A minibinder for the stage 0 sporulation protein A homolog

Our target, the stage 0 sporulation protein A homolog from Bacillota: MSKSILIVDDQKGVRRLLEELFRKEGFSVIAAVDGLEAIKKNIESNPDLILMDMKMPNMNGLEASEQILTNDKEKLIVMMTAYGEMEIVKEALEIGVKKCITKPFDIMELKDMVENLLVS

Our starting minibinder, 67 residues long: MSEIEEAEELVDRVFALLDNGNTKEAKRLVEEFMREVKEGPEDEENQEIFEELILAMQMVEAYDEDQ

Here is the predicted structure of the unmutated complex.
């Protein structure tokens, strides 16, 4: 069975690009447009890893990650942040987010990070 | 049509071109839009679009290398 990834980003183009990237690598991919939908889809599909954008309307990535990790402390979450958000990165790691990556990022670096997390 | 909606349509066109093997045209299309964004205002919306275009270019280049 392939591993599954939930991609959470309010930008349709980013979601589609990341879906294509991970589908080409053999992952099953699920998408959400904000933090509220991410929580719902995490419950429905129990993805192996969540790629969580920080800046989203309705519920941001930090808020969603905190709620998810409160109910599932072992969930693998990688947060995508903007440059200069060091306090948010620190807070994300403190609540249990596994890794943060800064936009704009190298797609091969992201792919390698995700694959390494899922091998373990 | 907003700049964000234009970027979404661009990504759809890029994947259609890549699926048909038209990697050169996909690259040209992304490069053209990147130039347009650079000529526009330096604001949060354009920064988000630029970040999306950087991802799009990397995807196009990955398709090209796999040929």
């Amino acid at each position: 069975m392939s591993k599954s990834i939930l991609i959470v980003d309010d930008q349709k183009g980013v979601r589609r690009l990341l879906e294509e990237l991970f589908r080409k690598e053999g992952f099953s991919v699920i998408a959400a447009v904000d933090g509220l939908e991410a929580i719902k889809k995490n419950i429905e599909s129990n993805p192996d890893l969540i790629l969580m954008d920080m800046k989203m309307p309705n519920m941001n990535g930090l808020e969603a990650s905190e709620q998810i990790l409160t109910n599932d402390k072992e969930k693998l979450i990688v947060m995508m942040t903007a440059y200069g958000e060091m306090e948010i990165v620190k807070e994300a790691l403190e609540i249990g987010v596994k890794k943060c990556i800064t936009k704009p990022f190298d797609i091969m670096e992201l792919k390698d990070m995700v694959e390494n997390l899922l091998v373990s | 049509m907003s700049e964000i909606e234009e970027a979404e349509e661009l990504v759809d066109r890029v994947f259609a071109l890549l699926d048909n093997g038209n990697t050169k045209e996909a690259k040209r299309l992304v490069e053209e839009f990147m130039r347009e964004v650079k000529e526009g205002p330096e604001d949060e919306e354009n920064q988000e679009i630029f970040e999306e275009l950087i991802l799009a270019m990397q995807m196009v280049e990955a398709y090209d290398e796999d040929q």

The site centers on a target helix running from K12 to E25, where charged residues surround G13, V14, L17 and L21. Beside it lie target loops bearing D10 and Q11, K55, and K103 to D106, followed by the helical I107 and M108. The binder covers this surface with its first and third helices.

Every structure and outcome we discuss is computed, and none is measured. Each mutant is made from the best design so far, the working design, and compared with it.

1. E52Q makes little difference to the calculation, so we keep the starting design. In the binder's third helix, E52 rests against target G13 and V14. Glutamine does too, adding hydrogen bonds to target Q11 and the G13 backbone. However, binder E48 and D66 lose their links to target Q11 and K24, which may cancel the gain.

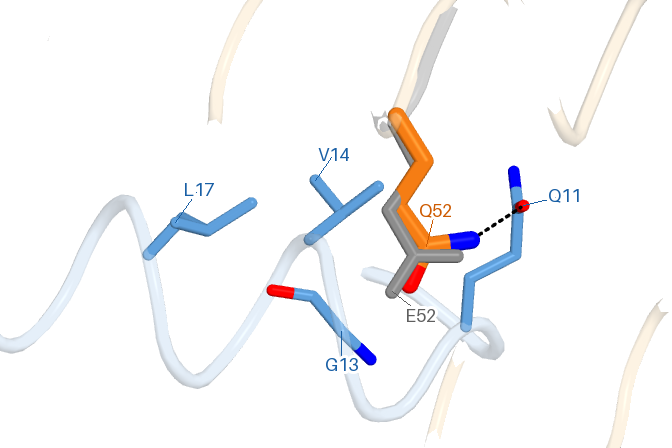
E52Q, old side chain in gray and new in orange, with target Q11, G13, V14 and L17 in blue. Throughout, dashed lines are the polar contacts of just the one model drawn; some don't hold up in repeat predictions, and the text doesn't count them.

2. With V11I, expected binding is about the same, and valine stays. Either side chain reaches from the first helix to target G13 and L17. Binder E52 gains contacts while binder M59 slips off target L17, so the extra methyl group seems only to redistribute the packing.

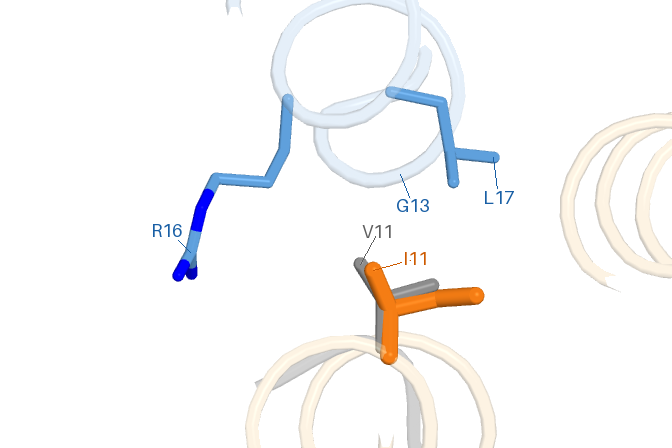
V11I with target G13, R16 and L17.

3. E8I+E51K+A56I is strongly disfavored by the calculation, and we drop it. The original residues touch target K12, the K103–P104 loop and L17, respectively. The mutant cannot be placed reliably on the target, so there are no new contacts to inspect, and no single substitution can take the blame.

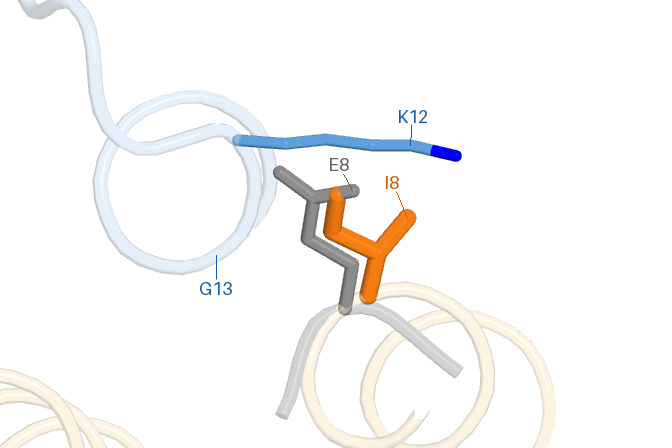
E8I with target K12 and G13.

4. E8D is expected to be a stronger binder and becomes the working design. Aspartate keeps this first-helix position against target K12 and adds a hydrogen bond to the target's G13 backbone. The shorter side chain probably puts its carboxylate where a backbone NH is free, at the start of the target helix.

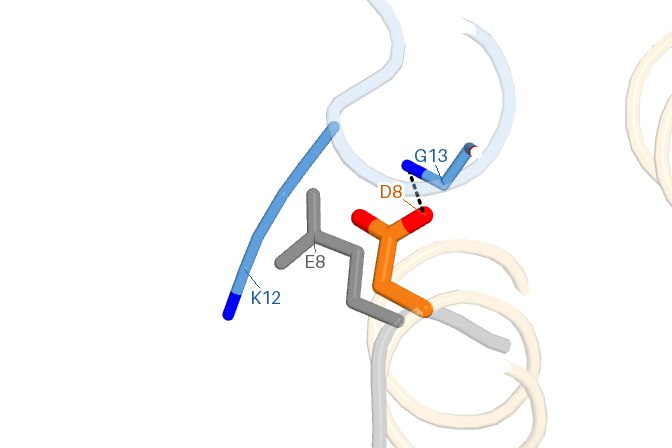
E8D with target K12 and G13.

5. E44L comes out level in the calculation and is set aside. Binder E44, on the third helix, forms a salt bridge with target K55, whereas leucine only grazes that lysine. The bridge apparently contributes little, as is common for charge pairs exposed to water.

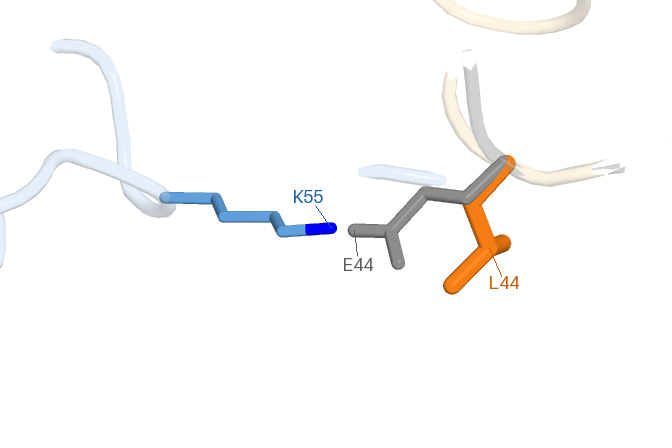
E44L with target K55.

6. The calculation favors A62Y, and we carry it forward. The alanine, late in the third helix, has no consistent contact with the target. Tyrosine reaches target L21, K24 and M108 and hydrogen-bonds to target E25. A ring with a polar tip plausibly suits this hydrophobic patch and its charged border.

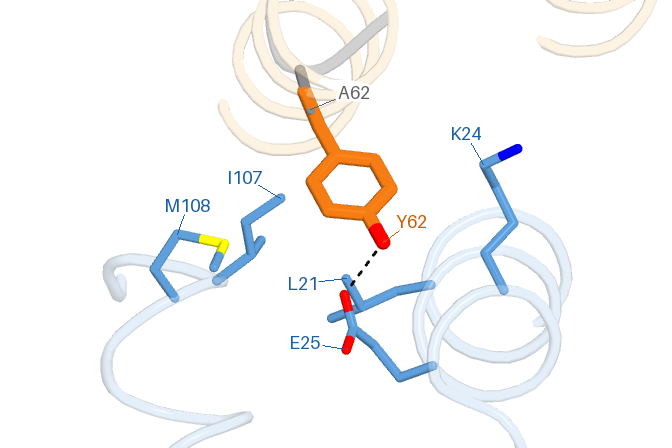
A62Y with target L21, K24, E25, I107 and M108.

7. F15K+Q58L+M59R is expected to be a far weaker binder and is discarded. In the working design, F15 and M59 cover target L17 and its neighbors, while Q58 hydrogen-bonds to the target backbone at F105 and I107. The mutant has no trustworthy bound arrangement. Burying charges and removing the amide could both hurt, but we cannot separate their effects.

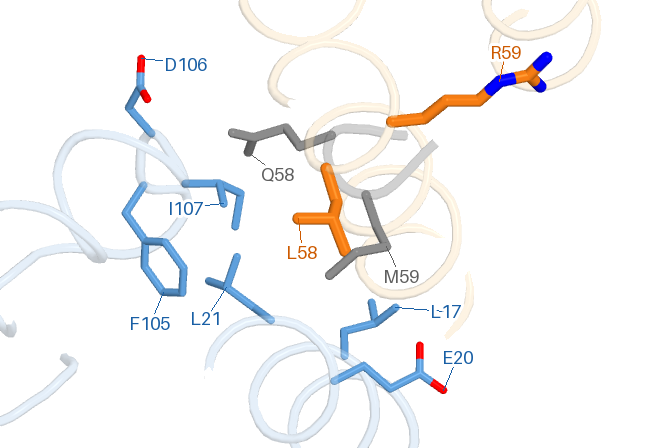
Q58L+M59R with target L17, E20, L21, F105, D106 and I107.

8. For E48N, the calculation shows no real preference, so glutamate remains. This third-helix position loses a salt bridge to target K55 but retains a backbone hydrogen bond with target Q11. Again, a pairing with that lysine looks dispensable.

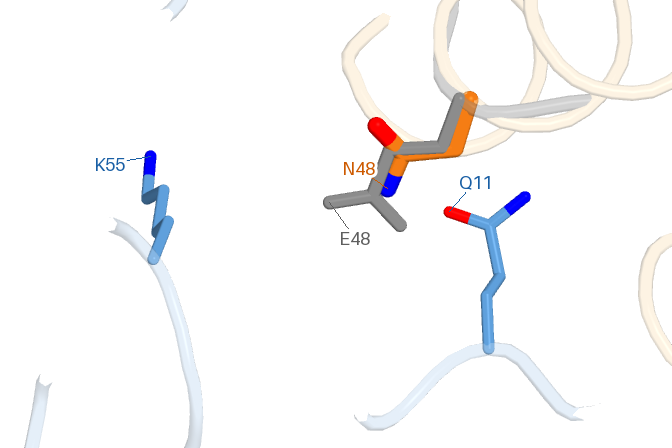
E48N with target Q11 and K55.

9. D12N is expected to bind about as well as the working design and is not kept. The first helix's salt bridge to target R16 becomes a hydrogen bond, and binder E48 and Y63 lose their bonds to target K55 and E20. A neutral amide seems an adequate partner for the arginine.

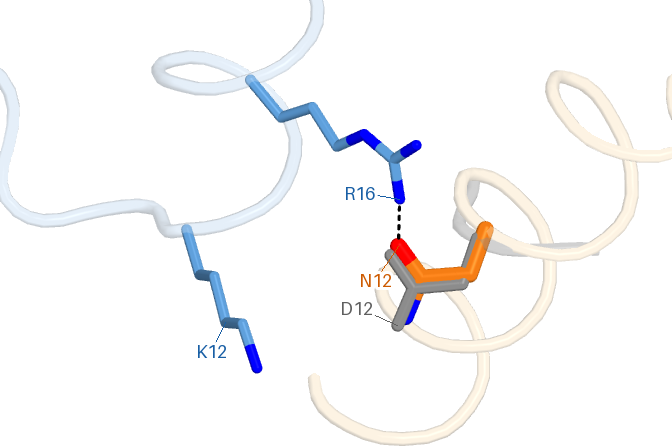
D12N with target K12 and R16.

10. E48K is favored by the calculation and joins the working design. Reversing the charge trades the salt bridge with target K55 for one with target D10. Lysine also lies against target Q11, preserving the backbone hydrogen bond. Since simply removing the charge with asparagine changes little, the new contacts are the likely source of the gain.

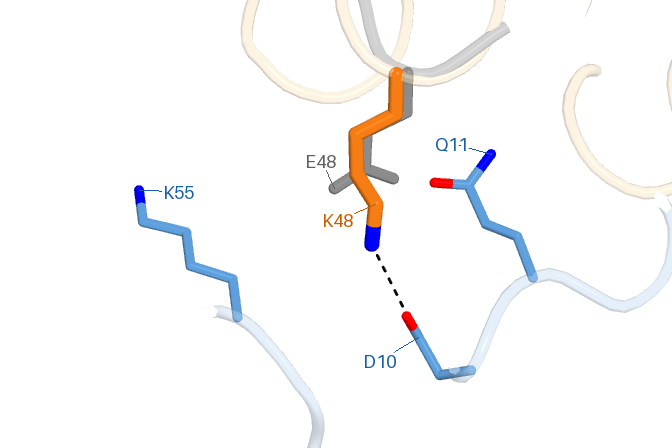
E48K with target D10, Q11 and K55.

11. F15L+D66Q gives an expected stronger binder, and both substitutions go forward. On the first helix, leucine covers target R16, L17 and E20, as phenylalanine does. At the binder's far end, position 66 gives up its salt bridge to target K24 and just brushes target E25. Binder Y62 now leans on that glutamate, while binder D19 comes near the like charge of target E20. These contacts do not clearly explain the gain, and neither substitution is tested alone.

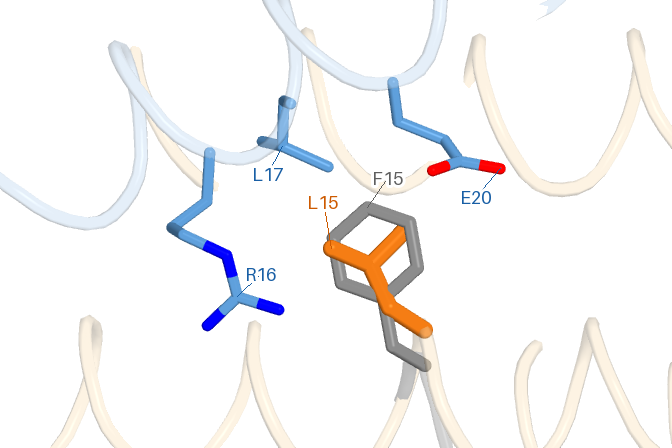
F15L with target R16, L17 and E20.

12. The calculation heavily disfavors L15E, so leucine stays. Glutamate forms a salt bridge with target R16 but abandons target L17 and E20, and binder A56 also loses touch with that leucine. A charge pair apparently cannot replace hydrophobic cover in the middle of the site.

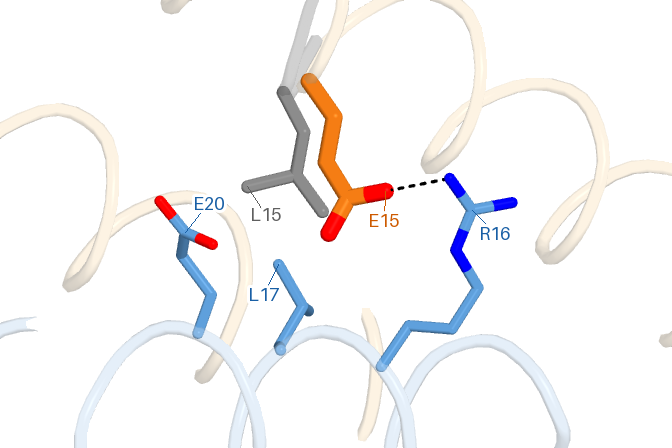
L15E with target R16, L17 and E20.

13. E44Y leaves expected binding essentially unchanged, and the working design stands. Tyrosine lies against target K55 in place of the salt bridge. With glutamate, leucine and tyrosine faring alike, this binder position looks permissive.

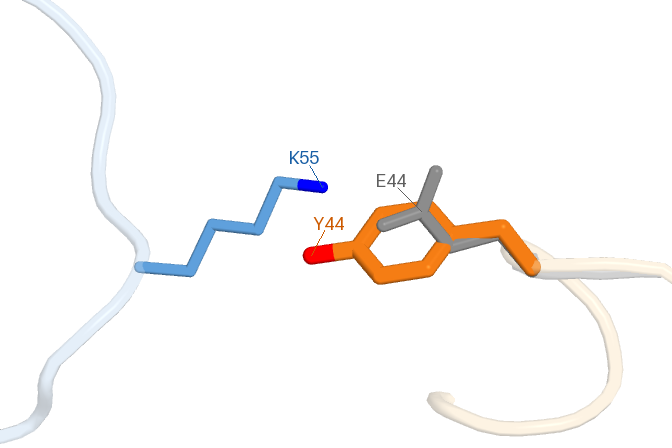
E44Y with target K55.

14. I4Q+D19R+D64E is expected to be a stronger binder, and we adopt all three substitutions. In the first helix, R19 turns a like-charge encounter with target E20 into a salt bridge, while position 4 largely withdraws from target Q11. Binder position 64 makes no lasting target contact either way. The charge reversal is a plausible explanation, though no mutant isolates it.

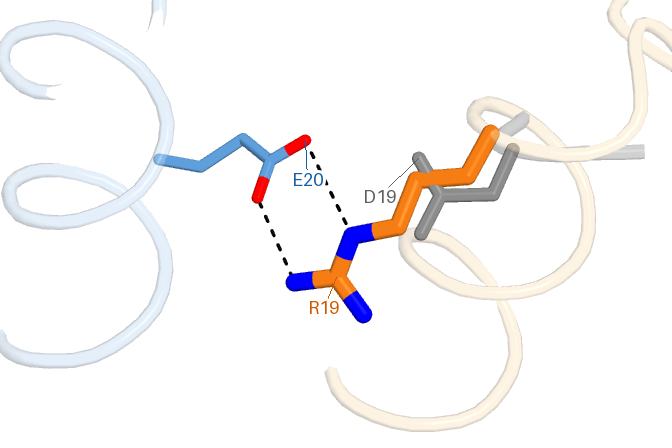
D19R with target E20.

15. V11W+D12H is sharply disfavored by the calculation and goes no further. Tryptophan still meets target G13 and L17, but histidine replaces salt bridges to target K12 and R16 with a hydrogen bond and packing against the arginine. Binder D8 swaps its bond to the target's G13 backbone for a salt bridge to target K12. Binder L15 leaves target L17, and binder K48 loses its bridge to target D10. The bulky ring may be shifting the binder, although histidine could share the blame.

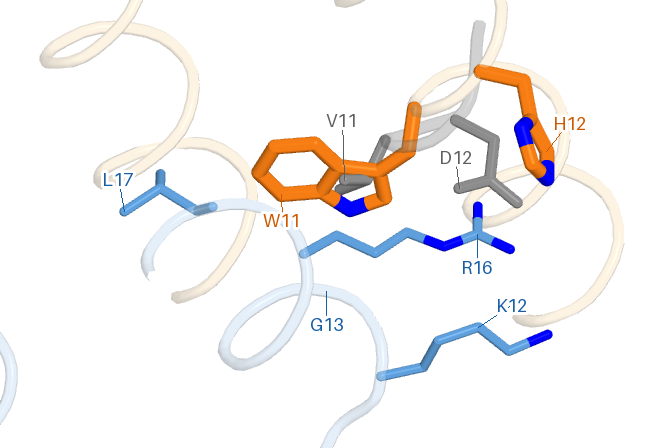
V11W+D12H with target K12, G13, R16 and L17.

16. L55I is neither favored nor disfavored by the calculation, so we retain leucine. From the middle of the third helix, both isomers nestle against target V14 and F105, and isoleucine also reaches target L17. This hydrophobic patch seems to accept either shape.

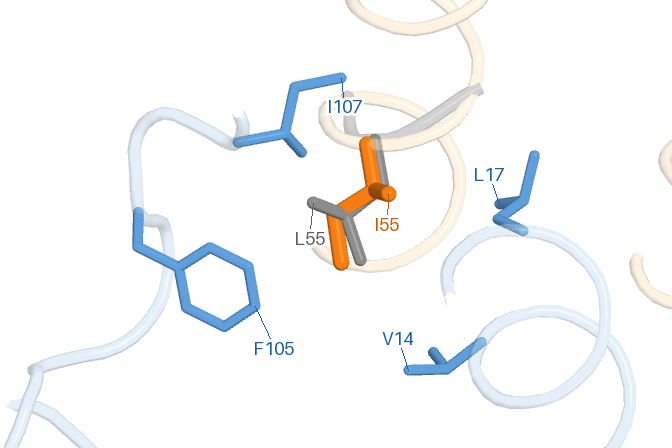
L55I with target V14, L17, F105 and I107.

17. E52M is expected to be a comparable binder and is not adopted. Methionine stays against target G13 and V14 but lacks the hydrogen bond that glutamate now makes to target Q11. Binder Q4 picks up a bond to that residue, perhaps compensating.

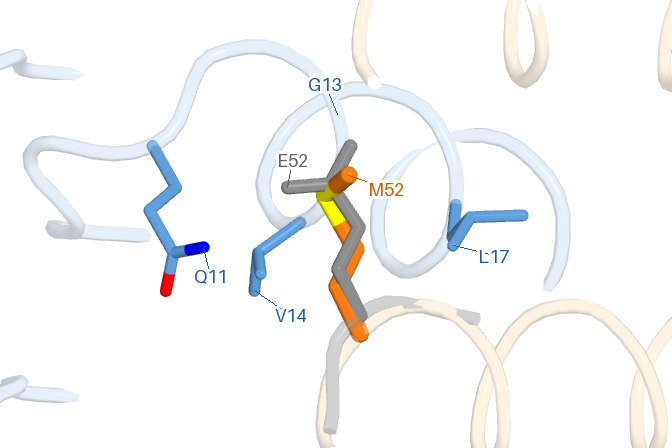
E52M with target Q11, G13, V14 and L17.

18. From E52N we expect a weaker binder, so glutamate stays. Asparagine still hydrogen-bonds to target Q11 but no longer covers target G13 and V14, and binder K48 loses its bonds to target D10 and Q11. Since the longer glutamine and methionine are tolerated, reach seems to matter more here than charge.

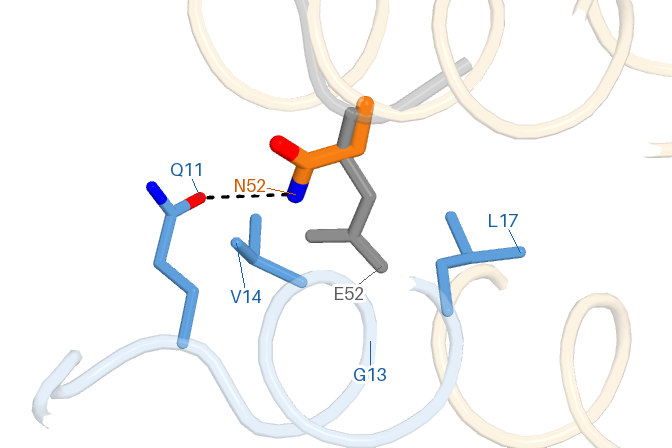
E52N with target Q11, G13, V14 and L17.

The best design overall carries I4Q+E8D+F15L+D19R+E48K+A62Y+D64E+D66Q. It is expected to be a far stronger binder than the starting design, and its interface is predicted with confidence.

Its sequence: MSEQEEADELVDRVLALLRNGNTKEAKRLVEEFMREVKEGPEDEENQKIFEELILAMQMVEYYEEQQ

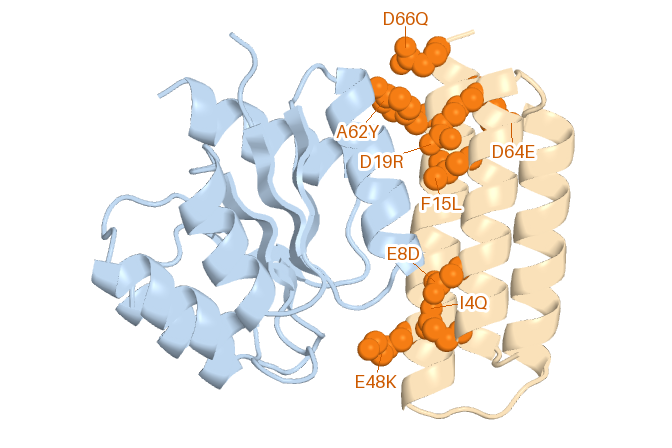
The final complex, with the target in pale blue, the binder in pale orange and the side chains that differ from the start as orange spheres.

So what does this target want? At the center, the predictions favor hydrophobic cover of target G13, V14, L17, L21 and F105, supplied by binder V11, L15, L55, A56 and M59. Binder position 52 does best with a side chain long enough to lie across target G13 and V14, and a tyrosine at binder position 62 extends the interface to target M108 and E25.

Around that center, the favored designs engage the target backbone, with a short aspartate at binder position 8 for target G13 and a glutamine at 58 for target F105 and I107. They place positive side chains at 48 and 19, facing target D10 and E20, though the latter is tested only in combination. Binder position 12 can meet target R16 with aspartate or asparagine, and position 44 tolerates varied chemistry.

The predictions argue against glutamate at binder position 15 and a short side chain at 52. On the less direct evidence of combined substitutions, they also discourage a bulky ring at 11 and new charges in the hydrophobic center. An added salt bridge is not favored when it costs the packing over target L17.